# Reading a minibinder's interface with ribosomal protein bL9

The target, large ribosomal subunit protein bL9: MAQAILLQDHDELGERGAVIDVSPGYLRNYLVPRKLAQPATPAAIADSERRRQAAERAAEEAAAKAEETAALLRKTVLTISHQAGDDGRLFGSVTSQEIADAVRQARGVRLDKRRVLLPEPIKTTGTHMVTVEVVDGVTADIKTIVTPQA

The starting design, a 90-residue helical minibinder: SKVRKFQRMLEIFISILLRQARADGDRRALEALSRLLKAAKSERARSRRELEEVLQEAAETFKEMRRRSGRGGDEELERELEELLRMMKQ

Predicted complex (target, then binder):
Amino acid sequence: MAQAILLQDHDELGERGAVIDVSPGYLRNYLVPRKLAQPATPAAIADSERRRQAAERAAEEAAAKAEETAALLRKTVLTISHQAGDDGRLFGSVTSQEIADAVRQARGVRLDKRRVLLPEPIKTTGTHMVTVEVVDGVTADIKTIVTPQA
Amino acid sequence: SKVRKFQRMLEIFISILLRQARADGDRRALEALSRLLKAAKSERARSRRELEEVLQEAAETFKEMRRRSGRGGDEELERELEELLRMMKQ
Repeated sequence: MAQAILLQDHDELGERGAVIDVSPGYLRNYLVPRKLAQPATPAAIADSERRRQAAERAAEEAAAKAEETAALLRKTVLTISHQAGDDGRLFGSVTSQEIADAVRQARGVRLDKRRVLLPEPIKTTGTHMVTVEVVDGVTADIKTIVTPQA
Repeated sequence: SKVRKFQRMLEIFISILLRQARADGDRRALEALSRLLKAAKSERARSRRELEEVLQEAAETFKEMRRRSGRGGDEELERELEELLRMMKQ
């Protein structure tokens, strides 16, 4: 068996960049000519390992910074004014985009609306706990007060 | 849609489990839950069947985490799991 590094995602062999074990003939006669993989020399394996470790450290640092941001957001109270009827029901709803905008205005934290994990738009006044994802796996529940617009 | 609502709730559940797994230092759970979160977010996770498979694996991982950690009986997480399982039956 020979070791190779995948150059493209492959349904059966693995993800791009993975080190795989294949027959030398399969590697030489099929994978290499089609640019699906390259031979995994000791240098290429070492370089792949260095990149993996660097990515791991960068992810750890990003997660630590994200946790600091999440802690700030957990202490944050958002206030959103929205037109509402006398019964407390909104004309329309508060959307993920509106919450993302409110977070940016309150704390300068830029969130994609898809990171506002809102199963349904908010349709009533009052206090709502909204989960936002700062990065994958780091979340904060933000107290969000929806008030009637004067 | 009901599928998008289920997907959002599933993402929240898995994210809470990731936080717990990190607090527990449970590397096996961290690896499994990270993969499951990515699967729940993918364009391919638009079918109810695929999301149900992600939920089943997340529930199993949750059980294993409780066994390994000496059980922080987390009623909120159990309640969220029950709600997701109930939605899956509909």

The site on the target combines loops and strands. One loop presents the nonpolar Leu117, Leu118 and Pro119, followed by Glu120. Another carries Asp136 and Gly137, between strand residues such as Thr131, Glu133 and Thr139. Charged helical residues border the site, which the binder meets mainly with its first two helices.

Each mutant is made from the best design so far and compared with it. All structures and outcomes here are a computer model's predictions, and none has been measured. Residues belong to the binder unless marked as the target's.

## 1. E11W and S15Y

Q: In helix 1, Glu11 grazes target Leu117, and Ser15 lightly touches target Glu133, Gly137 and Thr139. What do E11W and S15Y do?

A: Predicted binding is greatly reduced, and the mutant has no reliable placement on the target. There may be too little room for two large aromatic side chains, though either alone could be responsible.

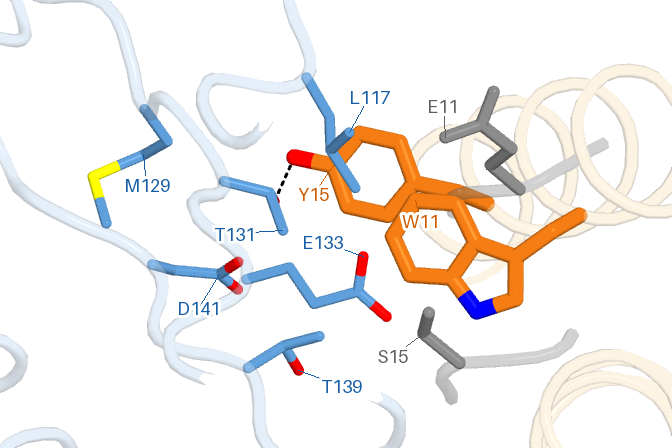
E11W and S15Y, with old side chains in gray, new ones in orange, and target residues including Leu117, Glu133 and Thr139 in blue. Throughout, dashed lines are the polar contacts of just the one model drawn; only those that persist from model to model count as bonds in the text.

## 2. R8T and L18M

Q: Also in helix 1, Arg8 rests on target Pro119, while Leu18 only brushes target Gly137. How do R8T and L18M fare?

A: The modelled interface improves greatly, and both substitutions are kept. Thr8 lies against target Leu117, Leu118 and Pro119. Met18 settles onto target Gly137, whose backbone gains a hydrogen bond from the binder's Arg22. Compact threonine and flexible methionine may let the helix sit closer to both loops, but their contributions cannot be separated.

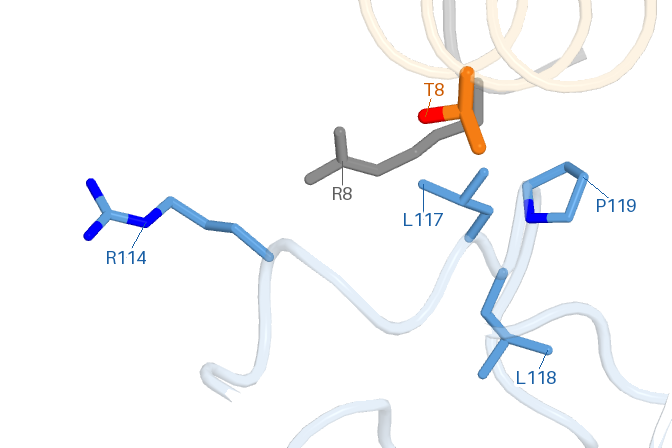
R8T beside target Arg114, Leu117, Leu118 and Pro119.

## 3. E11D

Q: Glu11 now sits near target Glu133, another negative charge. What happens when E11D shortens it?

A: The mutant scores below the best design so far. Asp11 contacts target Leu117 but remains near target Glu133, and Thr8 loses touch with target Leu118. The shorter acid probably disturbs the neighboring fit without relieving the repulsion.

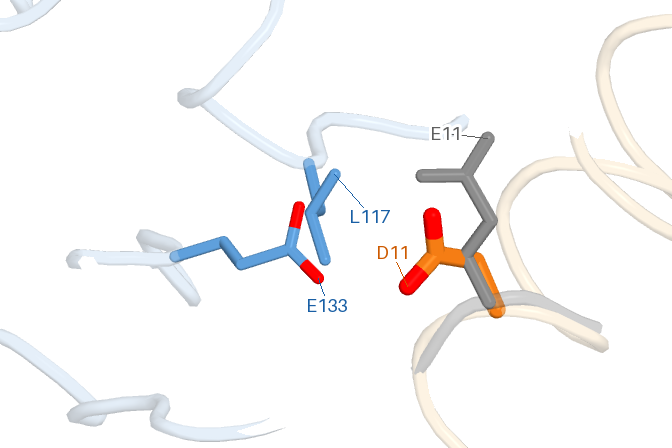
E11D with target Leu117 and Glu133.

## 4. T8A and S15L

Q: Thr8 contacts the target's Leu117 loop, and Ser15 skims target Glu133, Gly137 and Thr139. What follows from T8A with S15L?

A: The pair is predicted to be strongly deleterious, with no dependable bound arrangement. Alanine may give up useful packing, or leucine may crowd position 15. Crowding would fit the earlier tyrosine result, although neither replacement of Ser15 is made alone.

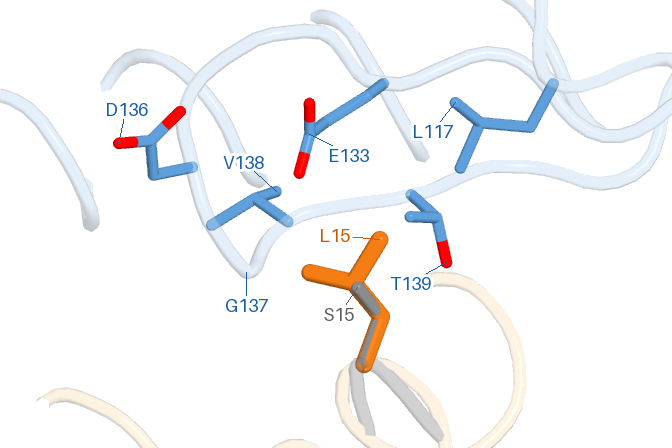
S15L laid onto the earlier design's pose, near target Glu133, Gly137 and Thr139.

## 5. L37R and R44N

Q: Leu37 in helix 2 leans on target Asp136, and the loop residue Arg44 just reaches target Asp11. What is the effect of L37R and R44N?

A: The modelled interface deteriorates sharply, and the binder's position becomes uncertain. Arginine might seem a natural partner for aspartate, but leucine's nonpolar packing may matter more here. The loop substitution could also contribute.

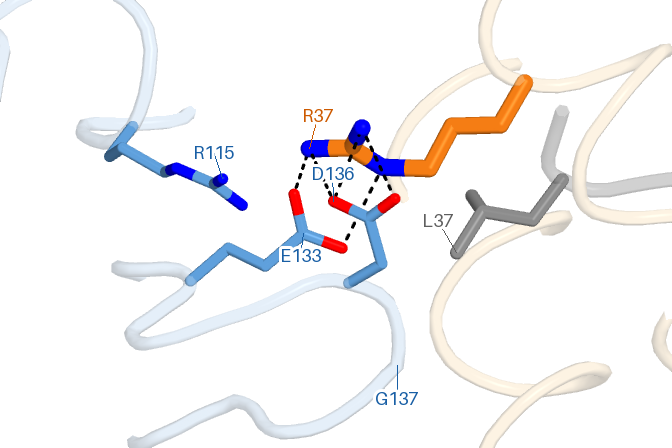
L37R among target Arg115, Glu133, Asp136 and Gly137.

## 6. K5Y and I12T

Q: In helix 1, Lys5 lies along target Pro119 and Glu120, forming a salt bridge with the latter, and Ile12 contacts target Leu117 and Thr131. What comes of K5Y and I12T?

A: This mutant scores far below the best design so far and yields no trustworthy complex. Tyrosine cannot supply the salt bridge's positive charge, and threonine offers less nonpolar surface than isoleucine. Either loss could explain the drop.

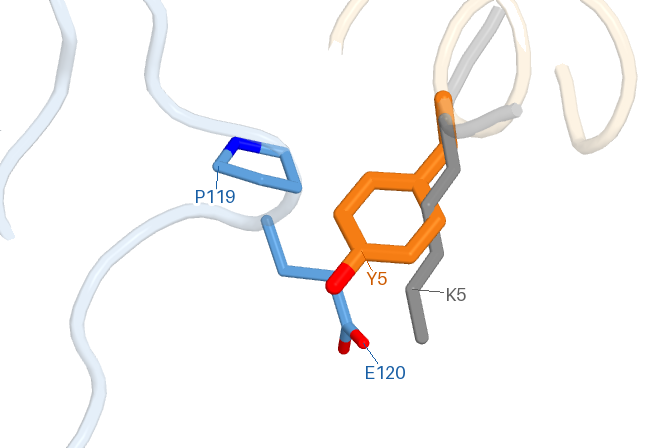
K5Y overlaid on the earlier design's pose, with target Pro119 and Glu120.

## 7. T8W and L37M

Q: Thr8 meets target Leu117, Leu118 and Pro119, while Leu37 meets target Asp136. How does the design respond to T8W and L37M?

A: Predicted binding is severely reduced, and no convincing pose emerges. Tryptophan's double ring may be too large for the space by the loop, or methionine may replace branched leucine poorly.

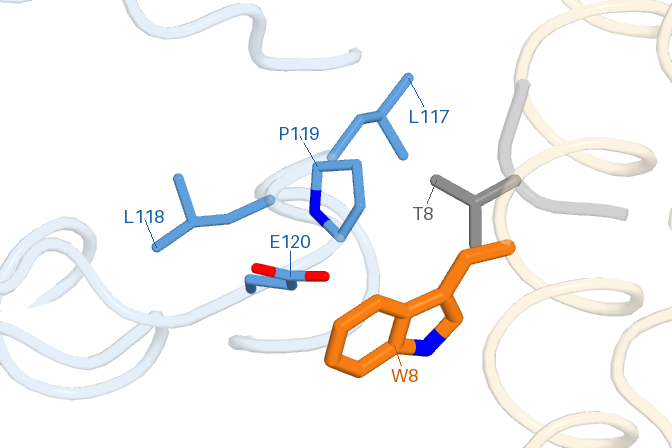
T8W against target Leu117, Leu118, Pro119 and Glu120.

## 8. K5Y and I12W

Q: Lys5 pairs with target Glu120, and Ile12 sits against target Leu117 and Thr131. What if K5Y is combined with I12W?

A: The combination is predicted to be very harmful, leaving the binding geometry unresolved. Both mutants containing K5Y remove the same charge, which makes it a plausible cause, but both also change the size of residue 12.

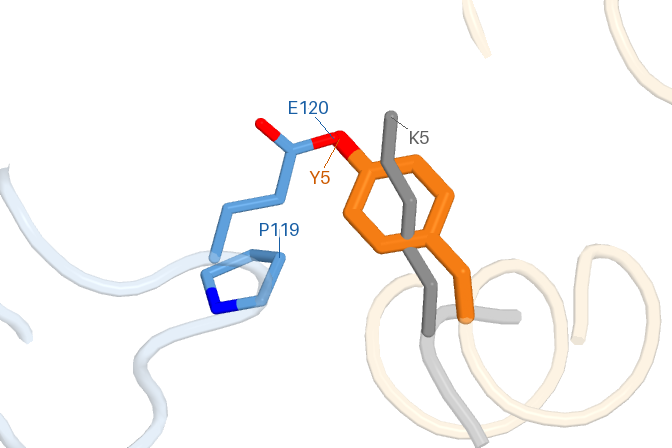
K5Y next to target Pro119 and Glu120.

## 9. R22Q and K41H

Q: Arg22 in helix 1 hydrogen-bonds to the backbone of target Gly137. Lys41 in helix 2 forms salt bridges with target Glu133 and Asp136, close to target Arg115. What do R22Q and K41H do?

A: They greatly reduce predicted binding, and the binder cannot be placed with confidence. Both replacements are shorter and largely uncharged, so they probably struggle to maintain these polar links.

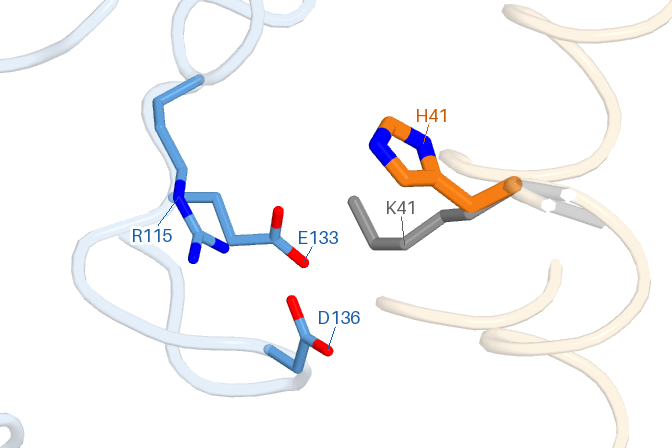
K41H laid onto the earlier design's pose, with target Arg115, Glu133 and Asp136.

## 10. R19Y

Q: Arg19 in helix 1 lies near another positive charge, target Arg74. How does the uncharged ring of R19Y fare?

A: The substitution is predicted to be strongly deleterious, with no reliable pose. Removing an apparent repulsion might be expected to help, and the contacts do not explain the result.

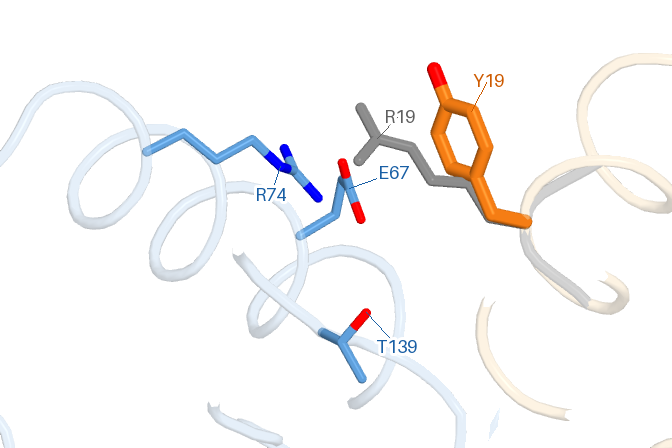
R19Y superimposed on the earlier design's pose, near target Glu67, Arg74 and Thr139.

## 11. T8V and I12V

Q: Thr8 touches target Leu117, Leu118 and Pro119, and Ile12 touches target Leu117 and Thr131. What happens with T8V and I12V?

A: The modelled interface deteriorates. Val8 keeps target Leu117 and Pro119 but loses Leu118, while Val12 reaches only target Leu117. Valine resembles threonine without its hydroxyl and is one carbon smaller than isoleucine, which suggests that fine details of fit matter here.

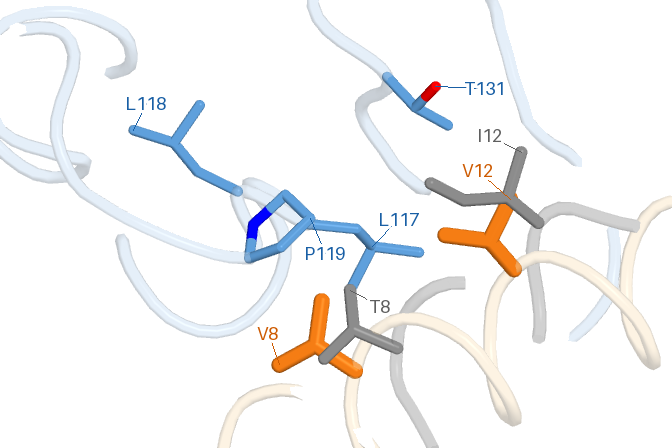
T8V and I12V with target Leu117, Leu118, Pro119 and Thr131.

## 12. T8V and I12L

Q: With Thr8 on the target's Leu117 loop and Ile12 spanning target Leu117 and Thr131, what do T8V and I12L do?

A: Predicted binding is reduced. Leu12 contacts target Leu117, Pro119 and Thr131, but Val8 again misses target Leu118. That recurring loss, also seen with E11D, hints that the contact is valuable, though leucine's different branching may carry its own cost.

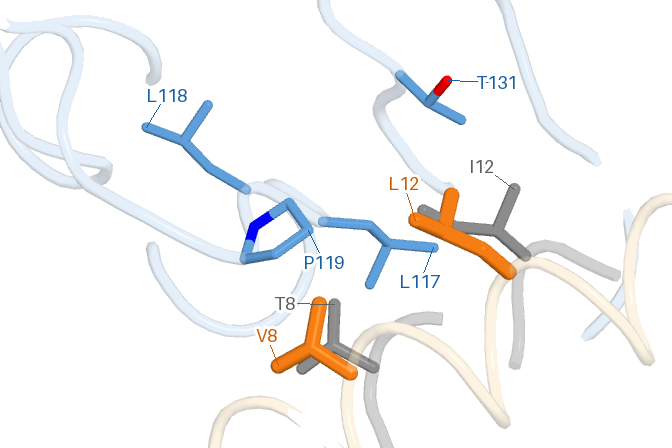
T8V and I12L beside target Leu117, Leu118, Pro119 and Thr131.

## 13. E31R

Q: Glu31 in helix 2 sits near the similarly charged target Glu56. What does reversing its charge with E31R do?

A: The substitution is predicted to be beneficial and is carried forward. Arg31 makes no consistent target contact in this model, so the gain probably comes from replacing repulsion with a loose attraction, which can act without direct contact.

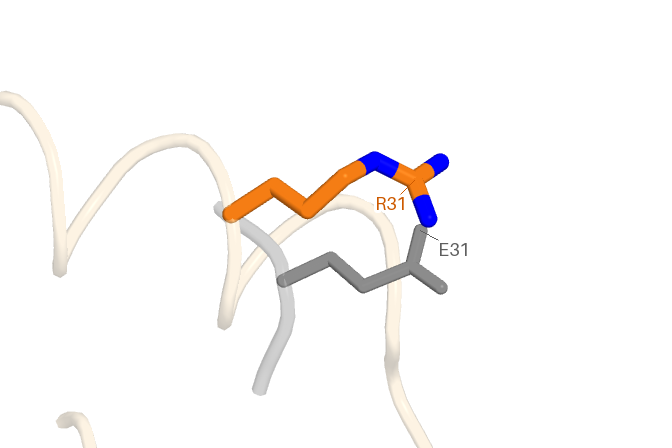
E31R, with no target residue close enough to be drawn.

## 14. R19E and G70R

Q: Arg19 is near target Arg74, while Gly70, in a loop, has no stable target contact. How do R19E and G70R fare?

A: The mutant scores far below the best design so far and finds no clear docking position. Offering target Arg74 an opposite charge does not pay off here. Losing Arg19 could be the cause, as could losing a flexible loop glycine.

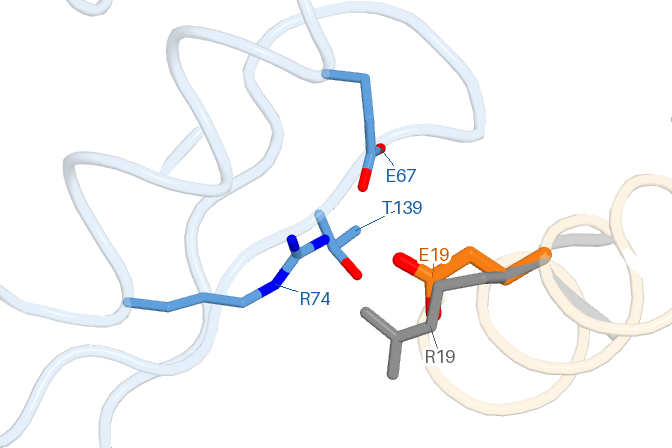
R19E laid onto the earlier design's pose, with target Glu67, Arg74 and Thr139.

## 15. E57M and E75S

Q: Neither Glu57 in helix 3 nor Glu75 in helix 4 keeps contact with the target. What is the effect of E57M and E75S?

A: Predicted binding is essentially unchanged, and the pair is not kept. Met57 and Ser75 make no lasting target contact either, which probably explains the neutral result.

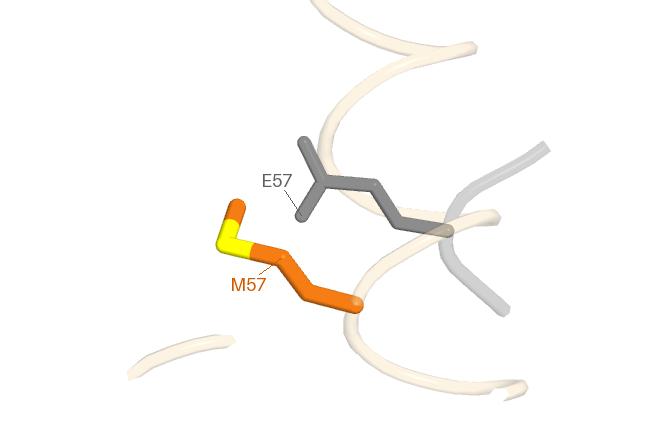
E57M, with no target residue near enough to appear.

## 16. R19M

Q: Arg19 neighbors target Arg74. What happens when R19M puts a long, flexible, uncharged side chain there?

A: The modelled interface deteriorates badly, with no credible pose remaining. Together with R19Y, this suggests that arginine contributes something its contacts do not reveal, perhaps through the binder's overall charge or local structure.

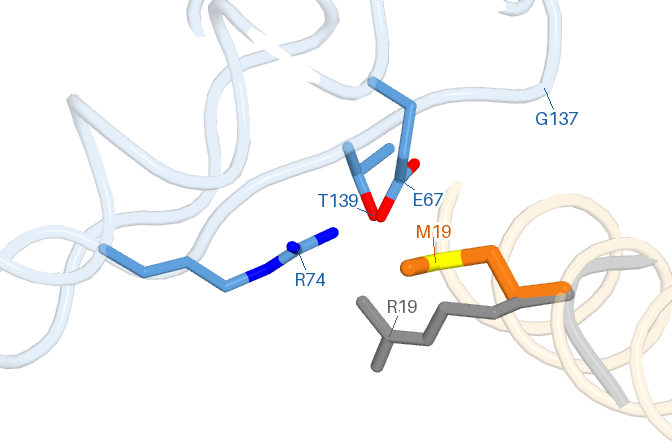
R19M overlaid on the earlier design's pose, near target Glu67, Arg74, Gly137 and Thr139.

## 17. I16K and E80R

Q: Ile16 in helix 1 and Glu80 in helix 4 both lack stable target contacts. What follows from I16K and E80R?

A: Predicted binding is improved, and both substitutions are kept. Lys16 forms a salt bridge with target Asp141, and the bridge from Lys41 to target Asp136, seen earlier, returns. Arg80 has no regular target partner. The new charge pair at position 16 is the likelier explanation, although E80R may help by making the binder more positive.

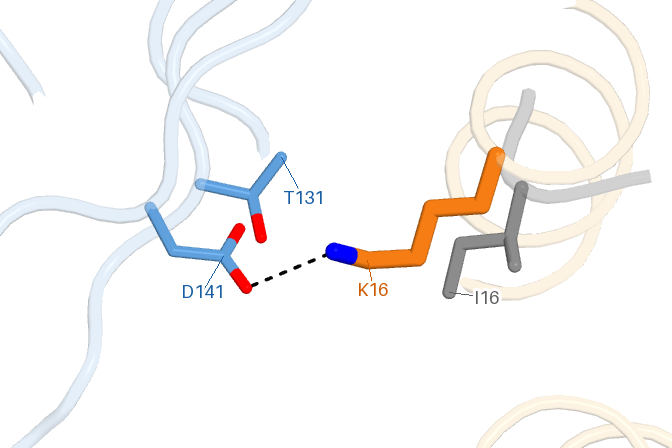
I16K with target Thr131 and Asp141.

## 18. T8F and R19E

Q: Thr8 rests on target Leu117, Leu118 and Pro119, and Arg19 remains near target Arg74. What do T8F and R19E do?

A: The pair is predicted to be harmful, though the binder still docks. Phe8 keeps the same loop contacts. Glu19 lies against target Val138 and hydrogen-bonds to target Thr139, including its backbone. Ser15 gains a hydrogen bond to target Glu133 but loses its packing against target Gly137. The new bonds apparently do not offset what is lost, which may include the contribution of Arg19.

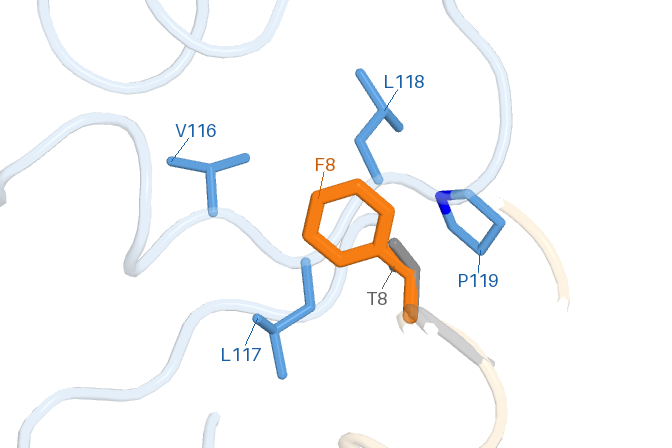
T8F beside target Val116, Leu117, Leu118 and Pro119.

## The resulting design

The best design overall is mutant 17, which carries R8T, I16K, L18M, E31R and E80R. In predicted binding it scores far above the start, and its interface is modelled with confidence. In this complex Arg31 does form a salt bridge with target Glu56, despite lying near target Arg52.

Its sequence: SKVRKFQTMLEIFISKLMRQARADGDRRALRALSRLLKAAKSERARSRRELEEVLQEAAETFKEMRRRSGRGGDEELERRLEELLRMMKQ

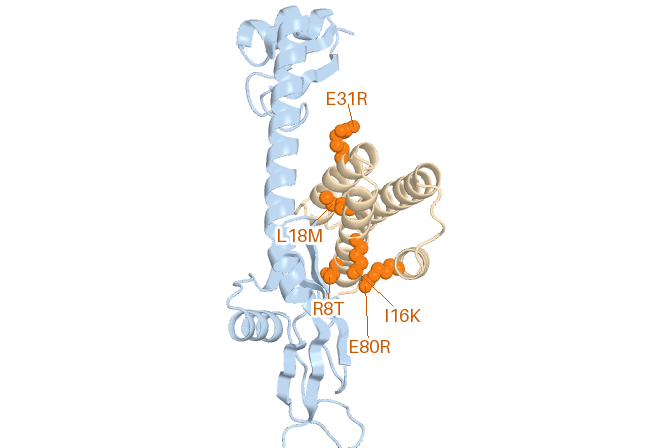
The whole final complex, with the target in pale blue, the binder in pale orange, and side chains that differ from the start as orange spheres.

## What this target wants

The predictions favor a closely fitted first helix. Against the target's Leu117 to Pro119 loop, they prefer compact threonine at position 8 and nonpolar isoleucine at 12, with Met9 alongside. At the target's Asp136 and Gly137 loop, the favored design has small Ser15, flexible Met18 and, from helix 2, Leu37. Many of these preferences rest on paired substitutions, so individual roles remain inferences.

Around that packing, the predictions favor positive side chains facing the target's acids: Lys5 with target Glu120, Lys16 with target Asp141, Arg31 with target Glu56, and Lys41 with target Glu133 and Asp136. They also favor keeping Arg19, despite its positive neighbor, and possibly Arg22, which can reach the target's backbone.

The changes to avoid, on these predictions, are adding bulk around positions 11 and 15, shortening Glu11, reshaping the side chains at 8, 12 and 37, and removing positive charges from the interface. Like charges near each other deserve a test, but the answer depends on the position: replacing Glu31 improves predicted binding, while every mutant that replaces Arg19 reduces it.